User: The target is a carrier domain-containing protein from Burkholderia.

Target sequence: MNDQPLILAPAGAPEQLRAQLIDELRAAVAATLHVAPDAPDVLDADLPLADAGLTSVELIDLIVSCQARHAIEFPPERLVGLTLGSLADGILAARDAGKGAR

Starting minibinder: SEREREERNQKVADKVIELAEAGESDEKIVEELEDATVDDVKAIYNIQEEYAVENGDEELFIKFLAVFKDAMAKAKEREAANQ

Advisor: Every structure and binding outcome here is a computational prediction, not a measurement.

User: Binder Glu49, in helix 3, hydrogen-bonds to target Ser56. What is your verdict on Glu49Met?

Advisor: Very unfavourable; predicted binding drops sharply, and no reliable pose emerges. Methionine cannot match a carboxylate as a hydrogen-bond acceptor, so that bond probably matters.

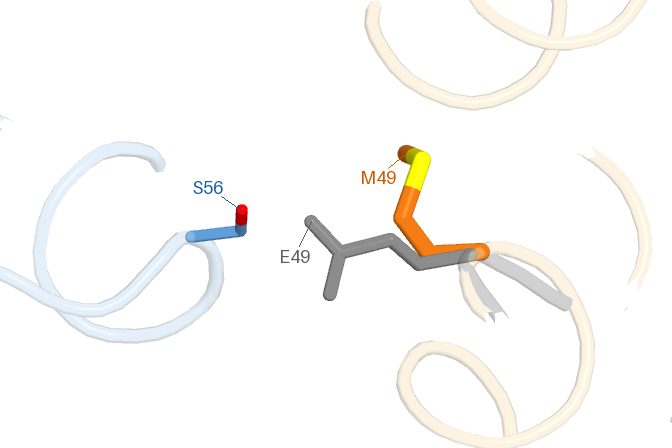
Glu49Met overlaid on the baseline pose near target Ser56, with the old side chain gray, the new orange and target residues blue. In every panel, a dashed line is a polar contact in that particular model; only those that persist from model to model count as bonds in the text.

User: In binder helix 4, Phe68 grazes target Ile60, and Met72 packs against Ile60 and Val64. Does Phe68Trp/Met72Leu weaken the interaction?

Advisor: Yes, it is predicted to. Trp68 reaches target Val57 and Ile60, while the shorter Leu72 keeps only Val64. Either mutation could be responsible.

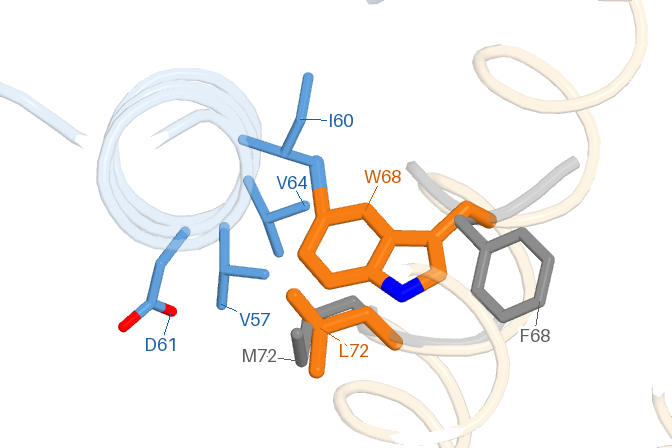
Phe68Trp/Met72Leu with target Val57, Ile60, Asp61 and Val64.

User: Binder Leu65 rests on target Ile60 and Leu79, while Glu49 holds Ser56. Would Glu49Ile/Leu65Gly bind more strongly or weakly?

Advisor: Far more weakly in the prediction, with no dependable pose. Besides the missing hydrogen bond, glycine removes hydrophobic packing and may loosen the helix.

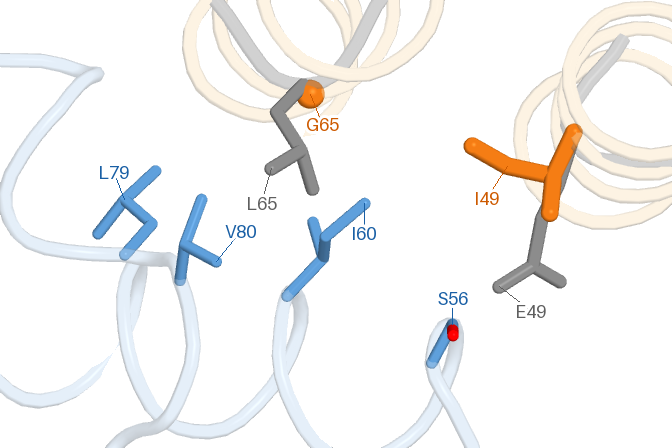
Glu49Ile/Leu65Gly overlaid on the baseline pose near target Ser56, Ile60 and Leu79.

User: How do you rate Tyr45Phe/Leu65Ile? Binder Tyr45 lies against target Ser56 and Ile60, and Leu65 against Ile60 and Leu79.

Advisor: Favourable; predicted binding rises, and this variant becomes the baseline. Phe45 keeps both contacts, while Ile65 shifts to target Pro76. Shedding a hydroxyl may suit this mostly nonpolar surface, but the two effects cannot be separated.

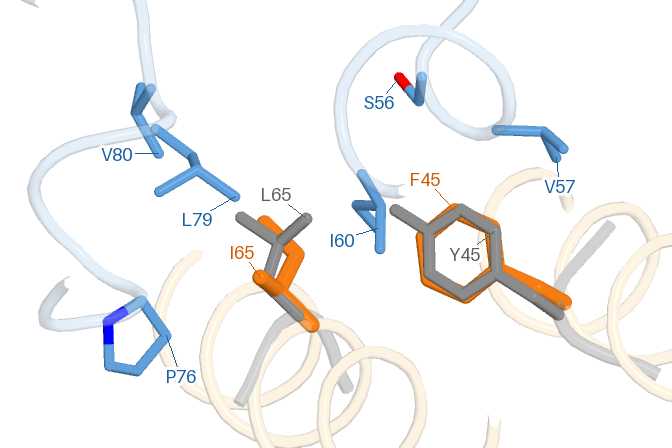
Tyr45Phe/Leu65Ile with target Ser56, Ile60, Pro76 and Leu79.

User: Binder Lys42 touches target Val57 and forms a salt bridge with Asp61; Glu49 still bonds to Ser56. Does Lys42Glu/Glu49Tyr loosen the interaction?

Advisor: Yes, severely, by prediction, leaving the pose uncertain. Glu42 would likely repel target Asp61, though losing Glu49 could suffice.

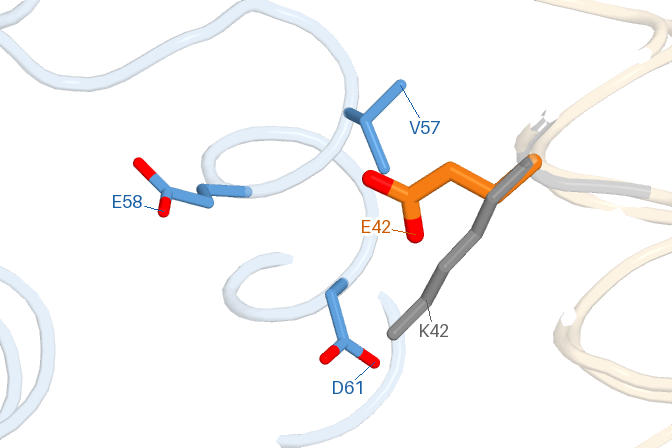
Lys42Glu overlaid on the baseline pose near target Val57, Glu58 and Asp61.

User: Binder Ala66 sits against target Pro76, and Glu49 against Ser56. Is Glu49Pro/Ala66Leu stronger or weaker?

Advisor: It is modelled as much weaker, without a trustworthy pose. Proline removes the hydrogen bond and probably distorts helix 3, obscuring any effect of Leu66.

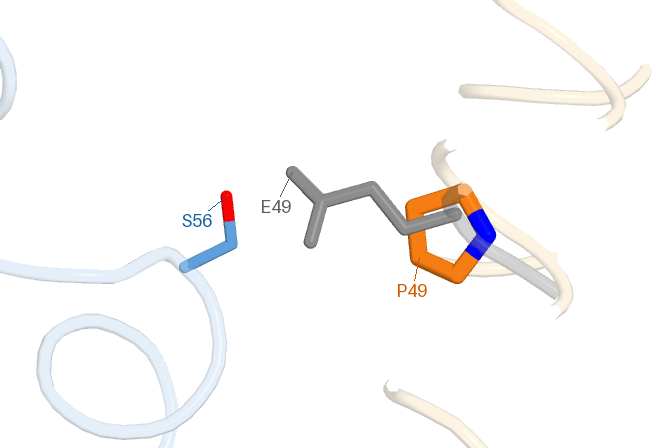
Glu49Pro overlaid on the baseline pose near target Ser56.

User: Binder Lys76 pairs with target Asp61 and leans on Val64. What verdict would you give Glu49Lys/Lys76Ser, which also replaces Ser56's partner?

Advisor: Strongly unfavourable; computed binding plunges, and no clear pose remains. The variant probably forfeits both the hydrogen bond and a salt bridge.

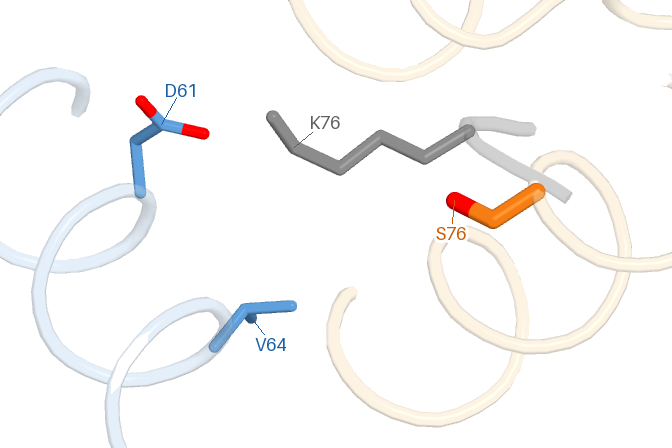
Lys76Ser with target Asp61 and Val64.

User: Binder Asn46 brushes target Val57, and Ile65 contacts Pro76. Does Asn46Val/Ile65Trp weaken binding?

Advisor: Yes, predicted binding falls. Val46 remains peripheral, while Trp65 spreads across target Ser56, Leu59, Ile60 and Leu79. Binder Ile62 loses target Pro76 and Glu77, suggesting that the large ring displaces its neighbours.

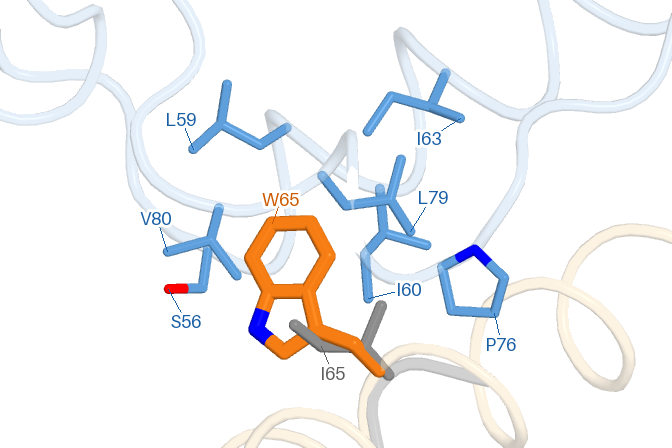
Asn46Val/Ile65Trp, showing position 65 with target Ser56, Leu59, Ile60 and Leu79.

User: Would Ile65Trp alone, replacing that same contact with target Pro76, be stronger or weaker?

Advisor: Much weaker than the baseline, the prediction says. Trp65 meets target Leu59, Ile60, Ile63 and Leu79, but binder Ile62 again loses target Glu77. Tryptophan seems too bulky here. The contacts don't explain why Val46 softens the loss.

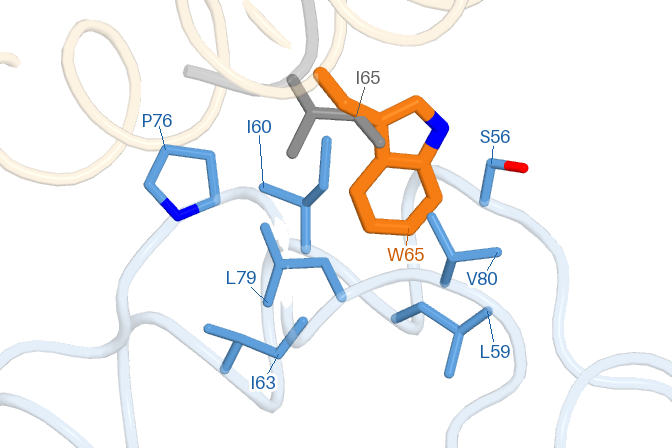
Ile65Trp with target Leu59, Ile60, Ile63 and Leu79.

User: Binder Glu58 only skims target Val80. How do you judge Glu58Asp?

Advisor: Neutral; predicted binding is about flat, and the baseline stays. Asp58 makes no lasting contact, so this edge position probably contributes little.

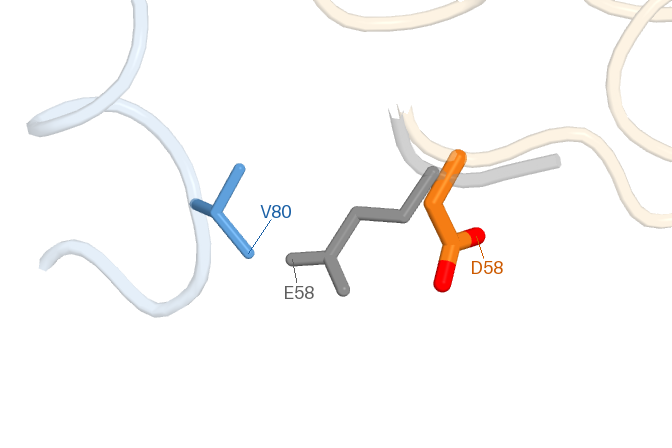
Glu58Asp with target Val80.

User: Binder Lys69 packs against target Ile63, hydrogen-bonds to Gln67 and the Phe74 backbone, and forms a salt bridge with Glu73. Does Lys69Met weaken the interaction?

Advisor: No, the modelled interaction tightens greatly, making this the baseline. Met69 nestles against target Ile63, Pro76 and Leu79, and binder Phe45 and Met72 gain target Val57 and Ile60, respectively. Lysine's polar bonds probably fail to repay the cost of burying a charge in this hydrophobic patch.

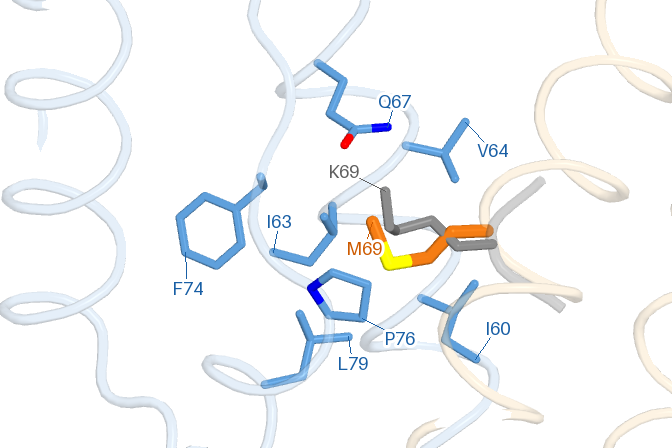
Lys69Met with target Ile63, Gln67, Phe74, Pro76 and Leu79.

User: Binder Lys42 and Lys76 both pair with target Asp61, and touch Val57 and Val64, respectively. Would you call Lys42Arg/Lys76Thr stronger or weaker?

Advisor: Far weaker, as computed. Arg42 preserves its contacts, but Thr76 no longer holds the target, and binder Met69 and Met72 lose some packing. The missing salt bridge is a plausible cause, though arginine may contribute.

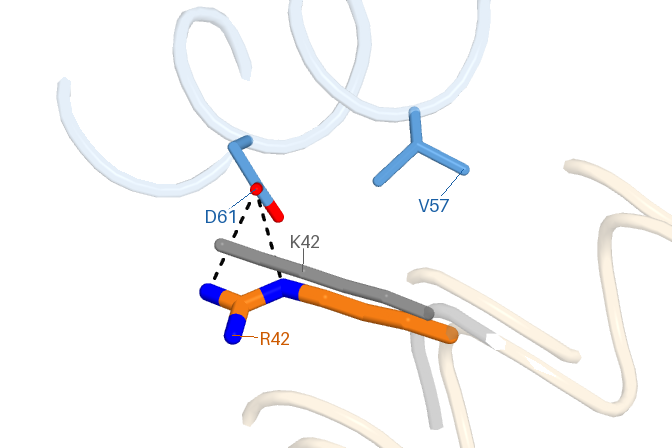
Lys42Arg with target Val57 and Asp61.

User: Binder Phe61 makes glancing contact with target Ser56. Your verdict on Phe61His?

Advisor: Very unfavourable; predicted binding falls steeply. His61 makes no stable contact, and binder Phe45, Met69 and Met72 lose target Ser56, Leu79 and Ile60, respectively. Phenylalanine may brace the binding helices better than a polar ring can.

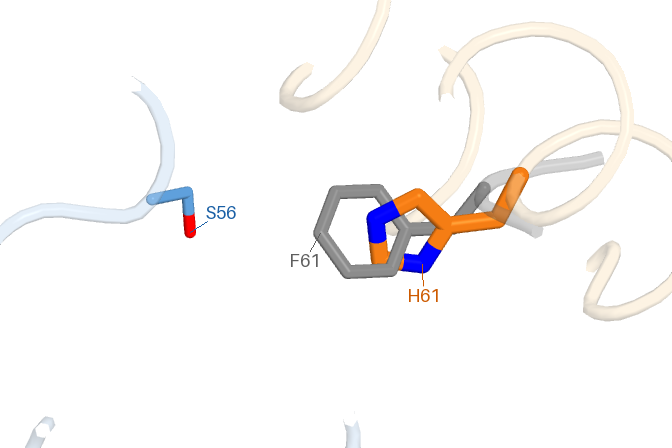
Phe61His with target Ser56.

User: Binder Glu32, in helix 2, has no regular target contact, and Ile62 touches target Glu77. Does Glu32Ala/Ile62Met loosen the interaction?

Advisor: No, it is predicted to tighten, giving a new baseline. Met62 spans target Pro76, Glu77 and Val80, although binder Met69 leaves target Ile63 and Leu79. Methionine's reach may help, but an indirect effect of Ala32, still off the interface, remains possible.

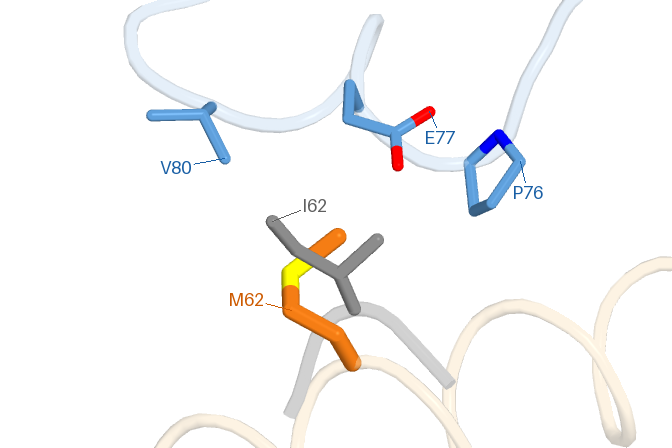
Ile62Met with target Pro76, Glu77 and Val80.

User: Binder Lys42 lies against target Val57 and pairs with Asp61. Would Lys42Ile be stronger or weaker?

Advisor: Weaker, by prediction, so Lys42 stays. Ile42 keeps target Val57 but loses the salt bridge, and binder Met72 slips off target Ile60 and Asp61. The positive charge appears useful.

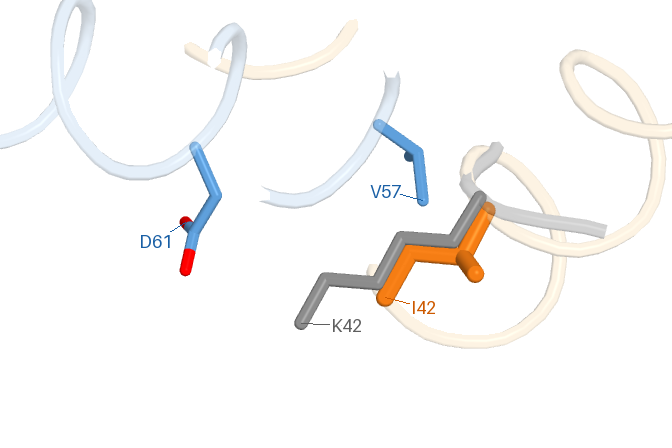
Lys42Ile with target Val57 and Asp61.

User: Binder Met69 now contacts target Val64 and Pro76. How do you rate Met69Val?

Advisor: Unfavourable; computed binding goes down. Val69 touches target Ile60 and Ile63 instead, binder Met62 loses target Pro76 and Glu77, and Lys42's salt bridge breaks. Being hydrophobic seems insufficient, as the short, branched side chain may reseat the helix.

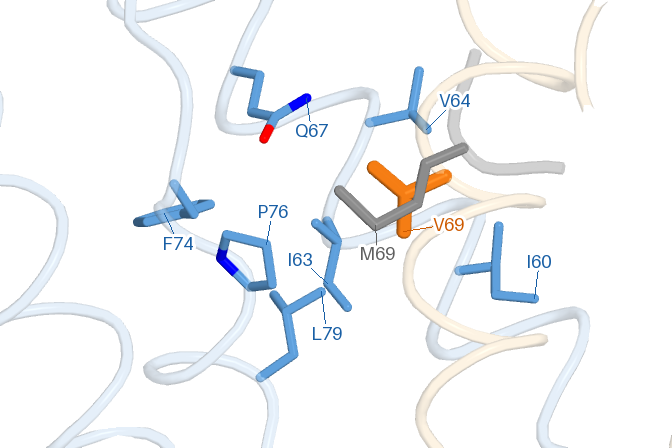
Met69Val with target Ile60, Ile63, Val64 and Pro76.

User: Binder Ile65 rests on target Pro76 and Leu79, and Met69 on Val64 and Pro76. Does Ile65Leu/Met69Val weaken binding?

Advisor: Yes, the predicted interaction weakens. Leu65 meets target Ile60 and Leu79, Val69 meets Ile60 and Ile63, and Met62 again loses Pro76 and Glu77. Leucine apparently cannot compensate for valine.

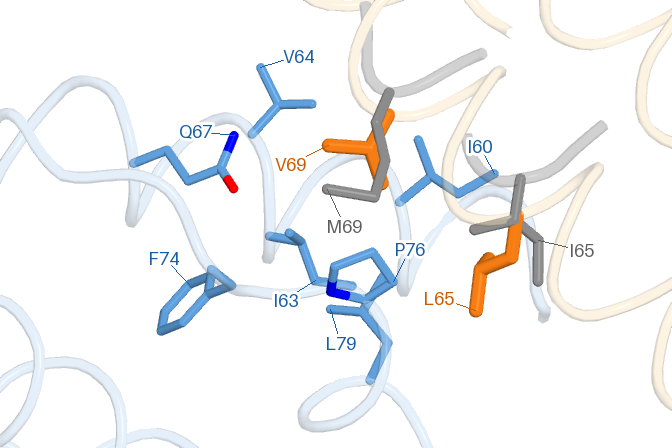
Ile65Leu/Met69Val with target Ile60, Ile63, Pro76 and Leu79.

User: Binder Leu33 lies off the interface, while Met62 covers target Pro76, Glu77 and Val80. Is Leu33Phe/Met62Ile stronger or weaker?

Advisor: Much weaker in the prediction. Ile62 retains only target Glu77, consistent with methionine's reach mattering. However, Phe33, also away from the target, could disturb the binder's own packing.

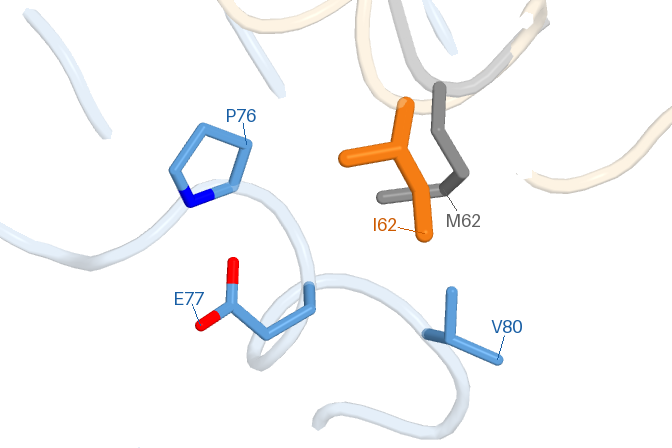
Met62Ile with target Pro76, Glu77 and Val80.

User: Which design is best overall, and what does this target want?

Advisor: The best carries Glu32Ala/Tyr45Phe/Ile62Met/Leu65Ile/Lys69Met and is predicted to bind far better than the start, with a confidently modelled interface.

Final sequence: SEREREERNQKVADKVIELAEAGESDEKIVEALEDATVDDVKAIFNIQEEYAVENGDEELFMKFIAVFMDAMAKAKEREAANQ

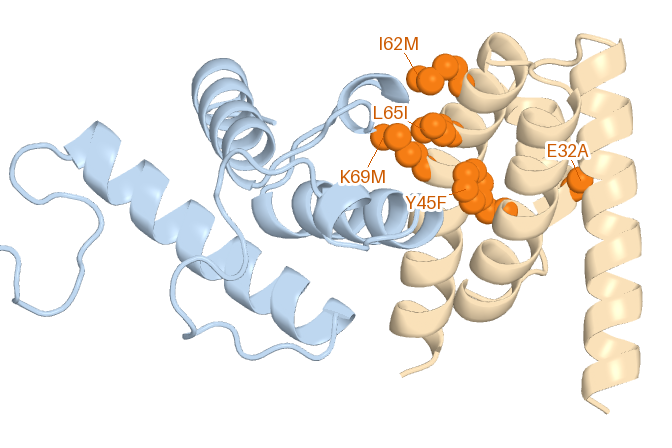
The final complex, with the target pale blue, the binder pale orange and mutated side chains as orange spheres.

The predictions favor a hydrophobic centre flanked by polar anchors. The clearest gain is a long, uncharged methionine at binder position 69, beside target Val64 and Pro76. Around it, binder Phe45 covers target Ser56, Val57 and Ile60, while Met72 covers Ile60 and Val64. Binder Met62, Ile65 and Ala66 gather around target Pro76, though the individual contributions of these surrounding residues are less certain.

At the edges, the predictions favor binder Glu49 bonding to target Ser56, since every variant replacing it loses its pose, and lysines at binder positions 42 and 76 facing target Asp61. They also favor keeping binder Phe61 despite its slight contact. They argue against removing those anchors, placing tryptophan at 65, or putting lysine or valine at 69.